The target is a T9SS type A sorting domain-containing protein from Flavobacteriaceae.

Target sequence: CLGTVTSATYTFTTEMDPSLSTEEFESNNSISHFYNVNTNDLTFKSSSLPFTNVEIYSILGQQVLNNKLSETNETISLSNLTDGIYIAKVSVDGRTEAIKFVKK

Starting binder sequence: SNSEEEEEEYEREFKQREKYHREYIRELKKVLKNAPPEDQEIIREIIRDEEEQFRKVRREYEARKRAQ

All structures and binding changes here are computed predictions, not laboratory measurements.

## Round 1

Problem: Binder L28, in helix 1, packs against target V102, and E45, in helix 2, forms a salt bridge with target K100. Is the binder predicted to bind worse after L28V and E45D?

Solution: Yes, far worse, with no reliable pose. Both side chains shorten and may no longer reach their partners. The starting binder remains the working design.

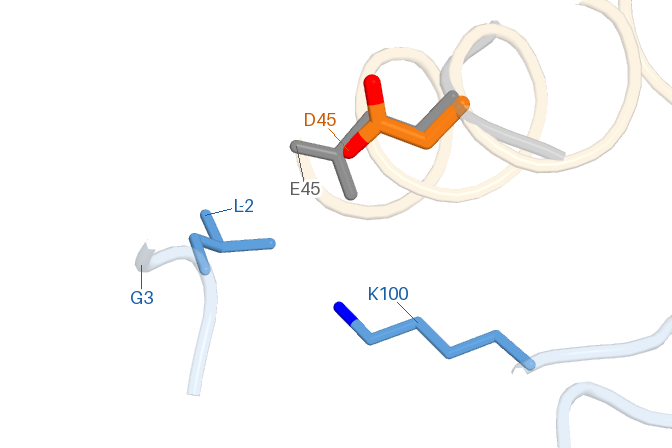
E45D near target K100, overlaid on the earlier pose, with the old side chain gray, the new one orange and target residues blue. In every panel, a dashed line is a polar contact in that particular model; the discussion ignores those that don't recur across predictions.

## Round 2

Problem: Binder D39, in helix 2, rests against target I85. Do D39P and E45Q, the latter at the salt bridge to target K100, reduce predicted affinity?

Solution: Yes, it seems to fall sharply, and placement becomes uncertain. Glutamine lacks the bridging charge, and proline may disturb the helix.

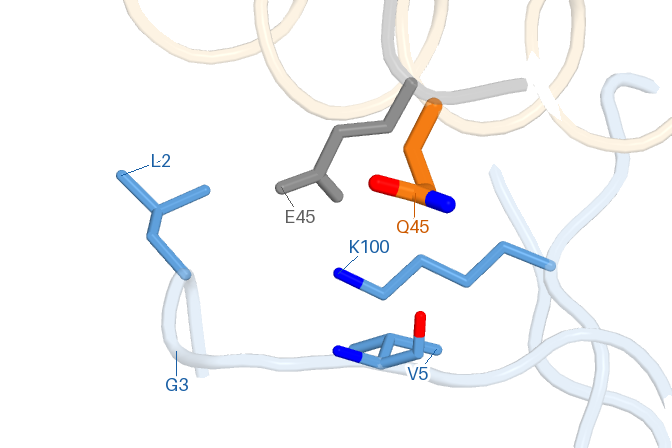
E45Q near target K100, overlaid on the earlier pose.

## Round 3

Problem: Binder E23 hydrogen-bonds to target N38, while K56 has no lasting contact. Do E23Q and K56R strengthen, weaken or preserve binding?

Solution: They preserve it, by this estimate, and are not kept. Q23 retains the hydrogen bond, which needs no charge, and R56 only grazes target I31.

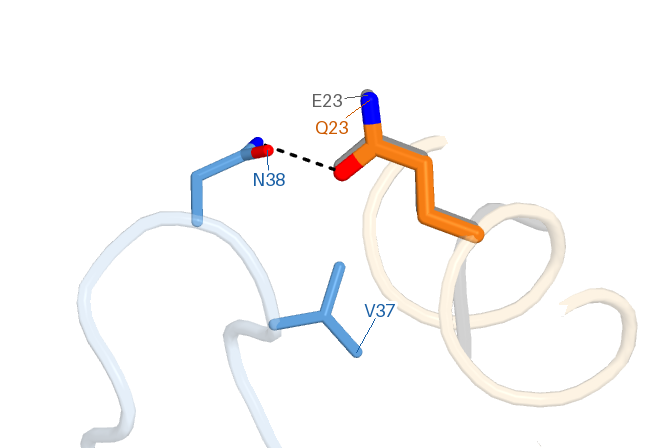
E23Q beside target V37 and N38.

## Round 4

Problem: Binder Y20, in helix 1, lies against target F34 and N36, and K56 is unengaged. Is modelled binding worse after Y20D and K56R?

Solution: No, it is better, and both mutations enter the working design. D20 only brushes target N36, but R56 hydrogen-bonds to the backbone of target I31, and binder E50 to target H33. These bonds may outweigh the lost aromatic packing, though K56R brought no gain alongside E23Q.

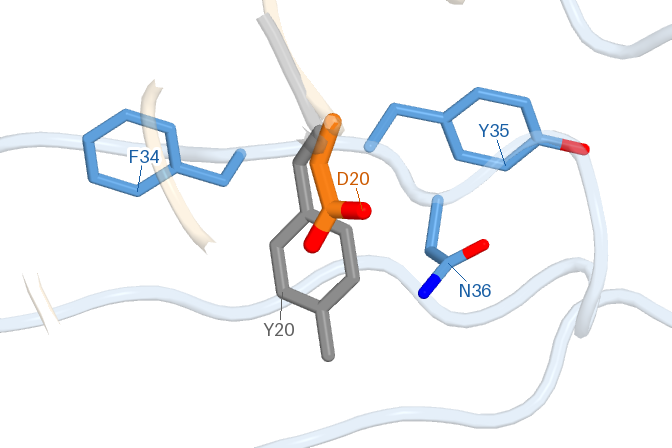
Y20D beside target F34, Y35 and N36.

## Round 5

Problem: Binder E27 touches target V37 and forms a salt bridge with target K104. Binder Q53 packs against target S32 and H33, hydrogen-bonding to the latter's backbone and side chain. Do E27D and Q53R reduce predicted affinity?

Solution: Yes, it seems to drop steeply, with no dependable pose. A long, charged arginine may fit poorly against the target strand, though the pair cannot be separated here.

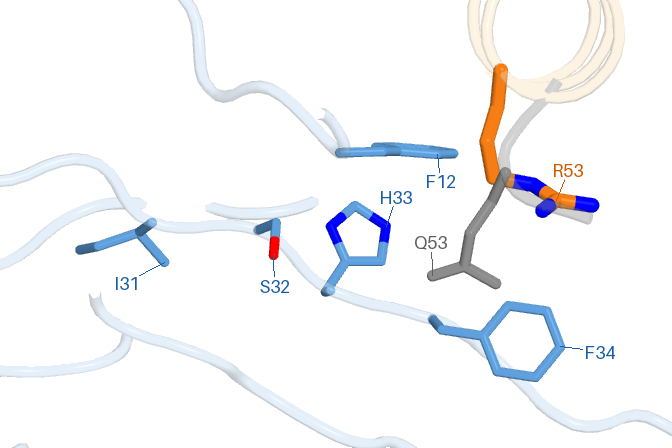
Q53R near target S32, H33 and F34.

## Round 6

Problem: Binder E27 and E45 pair with target K104 and K100, respectively. Do E27L and E45L strengthen, weaken or preserve binding?

Solution: They greatly weaken it, by this estimate, and no convincing complex emerges. Leucine cannot form salt bridges, so both lysines probably lose their partners.

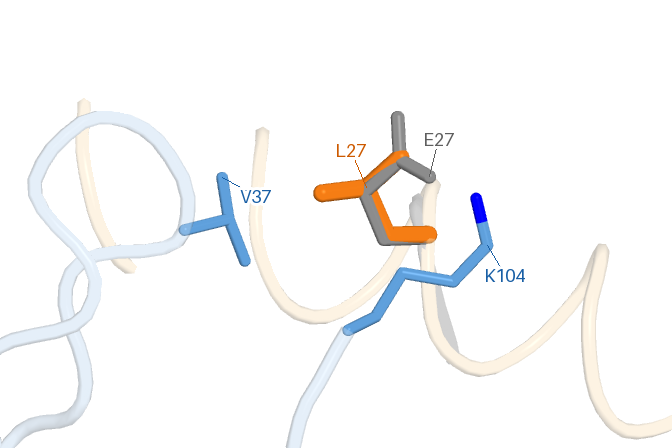
E27L near target V37 and K104, overlaid on the earlier pose.

## Round 7

Problem: Binder E23 hydrogen-bonds to target N38, and F54 grazes target F34. Is the binder expected to bind worse after E23D and F54R?

Solution: No, about the same, and the working design stands. D23 only skims target V37 and R54 makes no lasting contact, while binder H21 settles against target F34. The lost contacts appear dispensable.

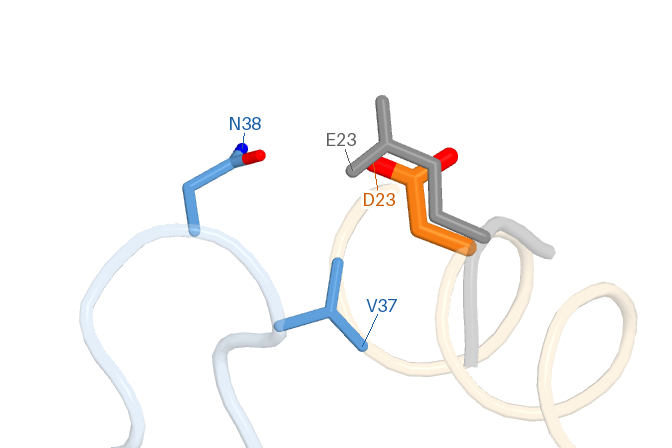
E23D beside target V37 and N38.

## Round 8

Problem: Binder V31 packs against target V102 and K104, and E50 touches and hydrogen-bonds to target H33. Do V31I and E50N reduce predicted affinity?

Solution: No, it seems to increase, and both are carried forward. I31 contacts target K104 alone, N50 only brushes target H33, and binder E27 gains packing against K104. Binder R17 also no longer sits close to the like-charged target K45. Less repulsion may help, but neither mutation can be credited alone.

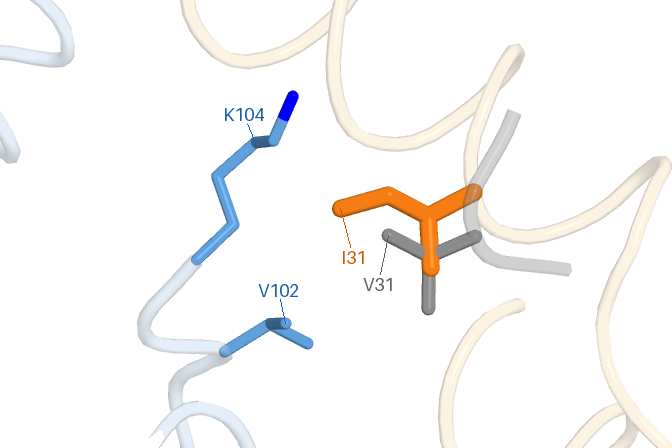
V31I beside target V102 and K104.

## Round 9

Problem: Binder E13 forms a salt bridge with target K45, L28 meets target V102, and F54 meets target F34. Do E13D, L28R and F54I strengthen, weaken or preserve binding?

Solution: They weaken it severely, by this estimate, leaving the pose uncertain. Position 54 has already tolerated arginine, so a charge against hydrophobic target V102 or the shorter acid at 13 is a likelier cause.

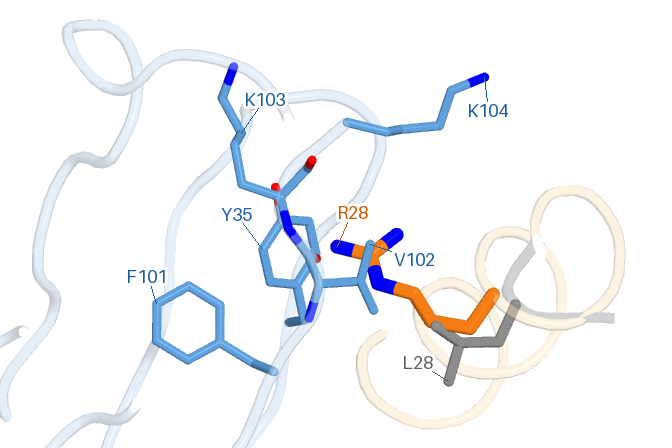
L28R near target V102 and K104, overlaid on the earlier pose.

## Round 10

Problem: In binder helix 1, E5 has no lasting contact, Q16 grazes target N36, and R17 lies against target F34. Is modelled binding worse after E5A, Q16R and R17D?

Solution: No, it is better, and all three join the working design. D17 still meets target F34 and adds a salt bridge to target K45. Since A5 and R16 make no stable contact, this charge reversal is the likeliest explanation, though it is not tested alone.

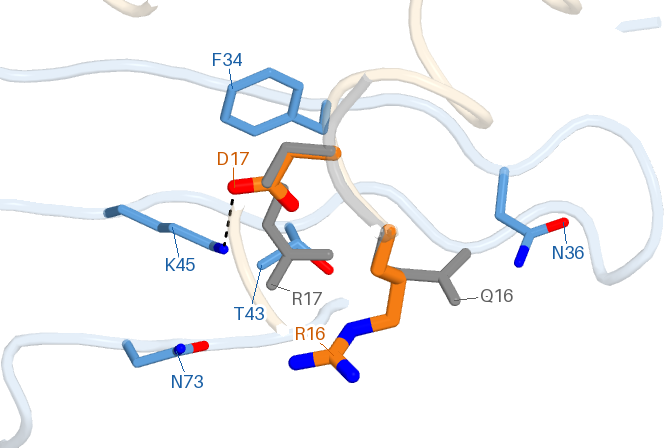
R17D and Q16R near target F34, N36 and K45.

## Round 11

Problem: Binder E13 pairs with target K45, L28 contacts target V102, and I46 rests on target K100 and F101. Do E13R, L28S and I46E reduce predicted affinity?

Solution: Yes, it seems to fall a long way. R13 loses the salt bridge and only skims target K45 and N73, S28 hardly reaches target V102, and E46 keeps isoleucine's partners. Lost charge pairing and polar groups at hydrophobic positions could all contribute.

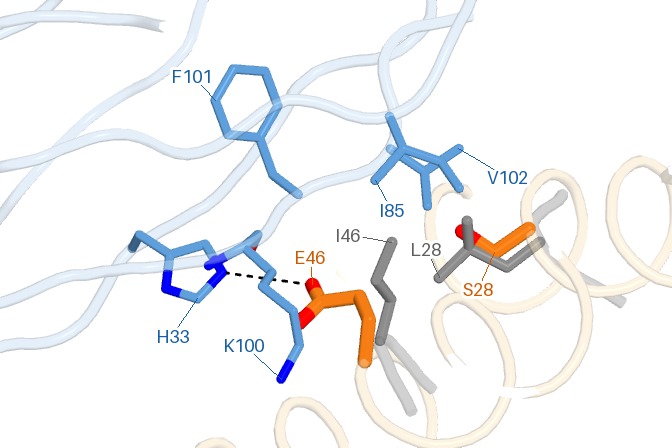
I46E and L28S near target K100, F101 and V102.

## Round 12

Problem: Binder D20 sits against target N36, and F54 against target F34. Do D20E and F54G strengthen, weaken or preserve binding?

Solution: They preserve it, by this estimate, and are not adopted. The longer E20 reaches target Y35 and hydrogen-bonds to target N36. Binder G54 and V57 lose contact with target F34, but binder H21 gains it, so the changes may cancel.

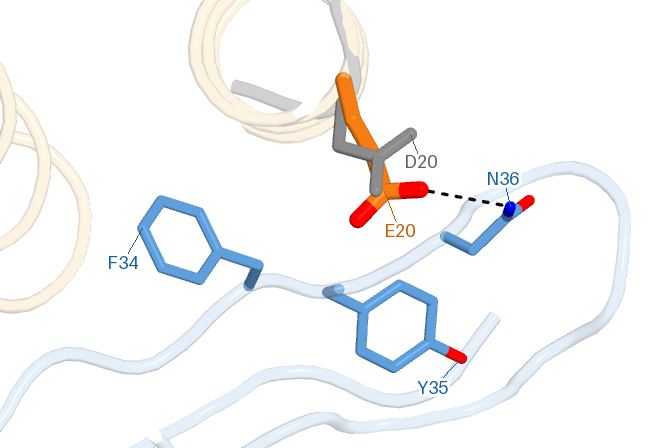
D20E beside target F34, Y35 and N36.

## Round 13

Problem: Binder D20, in helix 1, touches target N36, and I42, in helix 2, touches target I85. Is the binder predicted to bind worse after D20P and I42P?

Solution: Yes, much worse. P20 and P42 only graze target Y35 and I85, respectively, and binder E13 loses its bridge to target K45. Proline lacks a backbone hydrogen-bond donor and probably distorts the helices.

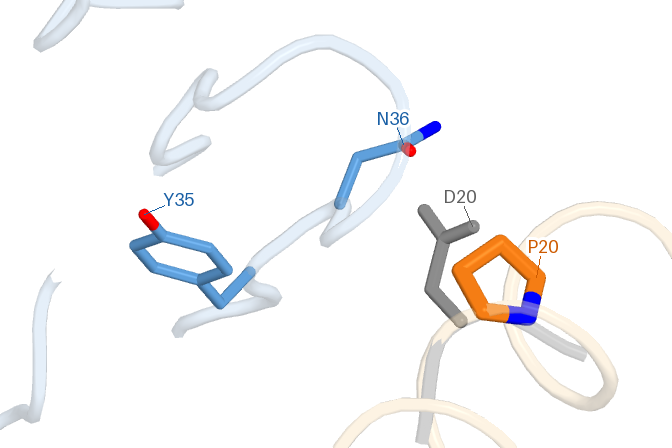
D20P beside target Y35 and N36.

## Round 14

Problem: Binder I31 contacts target K104, while Q53 touches target S32 and hydrogen-bonds to target H33. Do I31V and Q53M reduce predicted affinity?

Solution: No, it seems steady, and neither is kept. V31 regains target V102, M53 lies along target S32, H33 and F34, and binder N50 hydrogen-bonds to H33. These contacts may make up for glutamine's lost bonds.

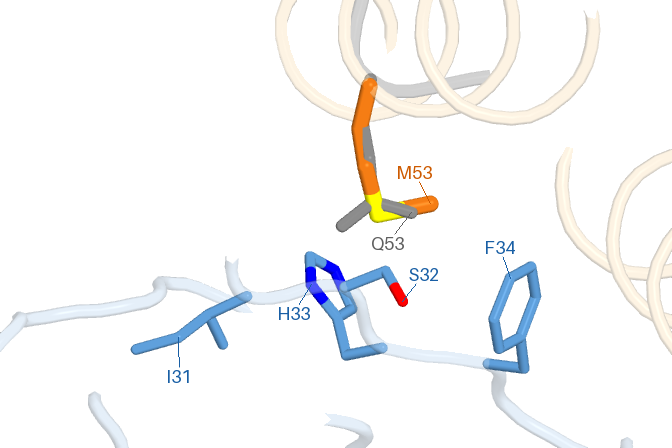
Q53M beside target S32, H33 and F34.

## Round 15

Problem: Binder E27 touches target V37 and pairs with target K104, and L28 meets target V102. Do E27D and L28M strengthen, weaken or preserve binding?

Solution: They preserve it, by this estimate, and the working design is unchanged. D27 loses target V37 but keeps the salt bridge, and M28 still covers target V102. Retaining the acid and the hydrophobic bulk seems sufficient, which points toward Q53R as the trouble in round 5.

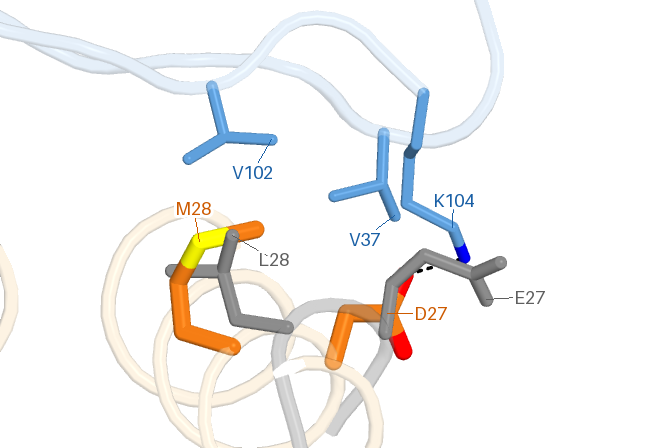
E27D and L28M beside target V37, V102 and K104.

## Round 16

Problem: Binder D20 contacts target N36, and I46 contacts target K100 and F101. Is modelled binding worse after D20N and I46Y?

Solution: Yes, it is worse. N20 keeps target N36, while Y46 keeps its partners, reaches target V102 and hydrogen-bonds to target H33. Binder E13 loses packing against target K45. The contacts do not clearly explain the decline, though the bulky ring may strain the fit.

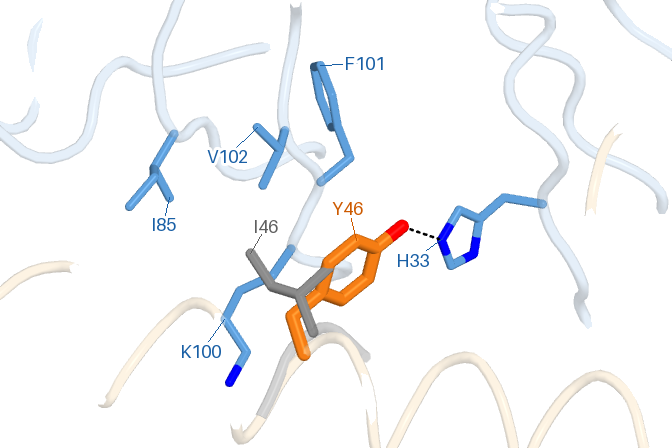
I46Y near target H33, K100, F101 and V102.

## The final design

The best design comes from round 10 and is predicted to bind far better than the start, with a confidently modelled interface. It carries E5A, Q16R, R17D, Y20D, V31I, E50N and K56R.

Final binder sequence: SNSEAEEEEYEREFKRDEKDHREYIRELKKILKNAPPEDQEIIREIIRDNEEQFRRVRREYEARKRAQ

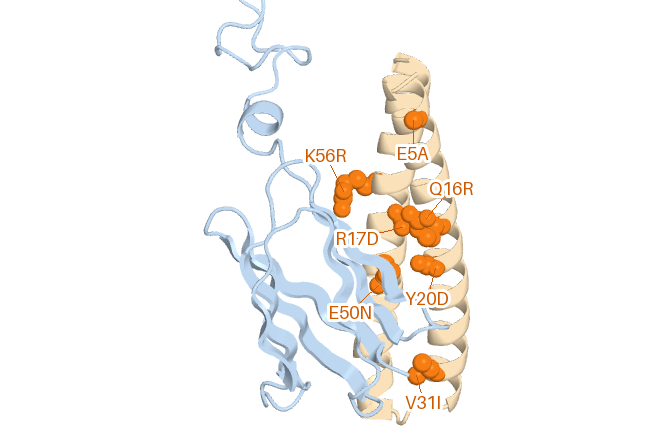
The final complex, with the target pale blue, the binder pale orange and side chains that differ from the start as orange spheres.

## What this target wants

The predictions favor acids facing the target's lysines: binder E13 and D17 at K45, glutamate or aspartate at 27 for K104, and E45 at K100. Every replacement of E45 fares far worse, though always alongside another mutation.

They also favor hydrophobic packing, with leucine or methionine at binder 28 against target V102, isoleucine at 46 against target K100 and F101, and I42 against target I85. Binder Y24, never varied, touches target Y35 and V37 and hydrogen-bonds to the backbone of target V102.

Along the strand from target I31 to F34, binder R56 bonds to the backbone, and glutamine or methionine suits position 53. Binder positions 23 and 54 are permissive, and 20 accepts either acid.

The predictions argue against prolines in the helices, small or charged residues at binder 28, arginine at 13 or 53, and glutamate or tyrosine at 46, although each is judged only in combination with other mutations.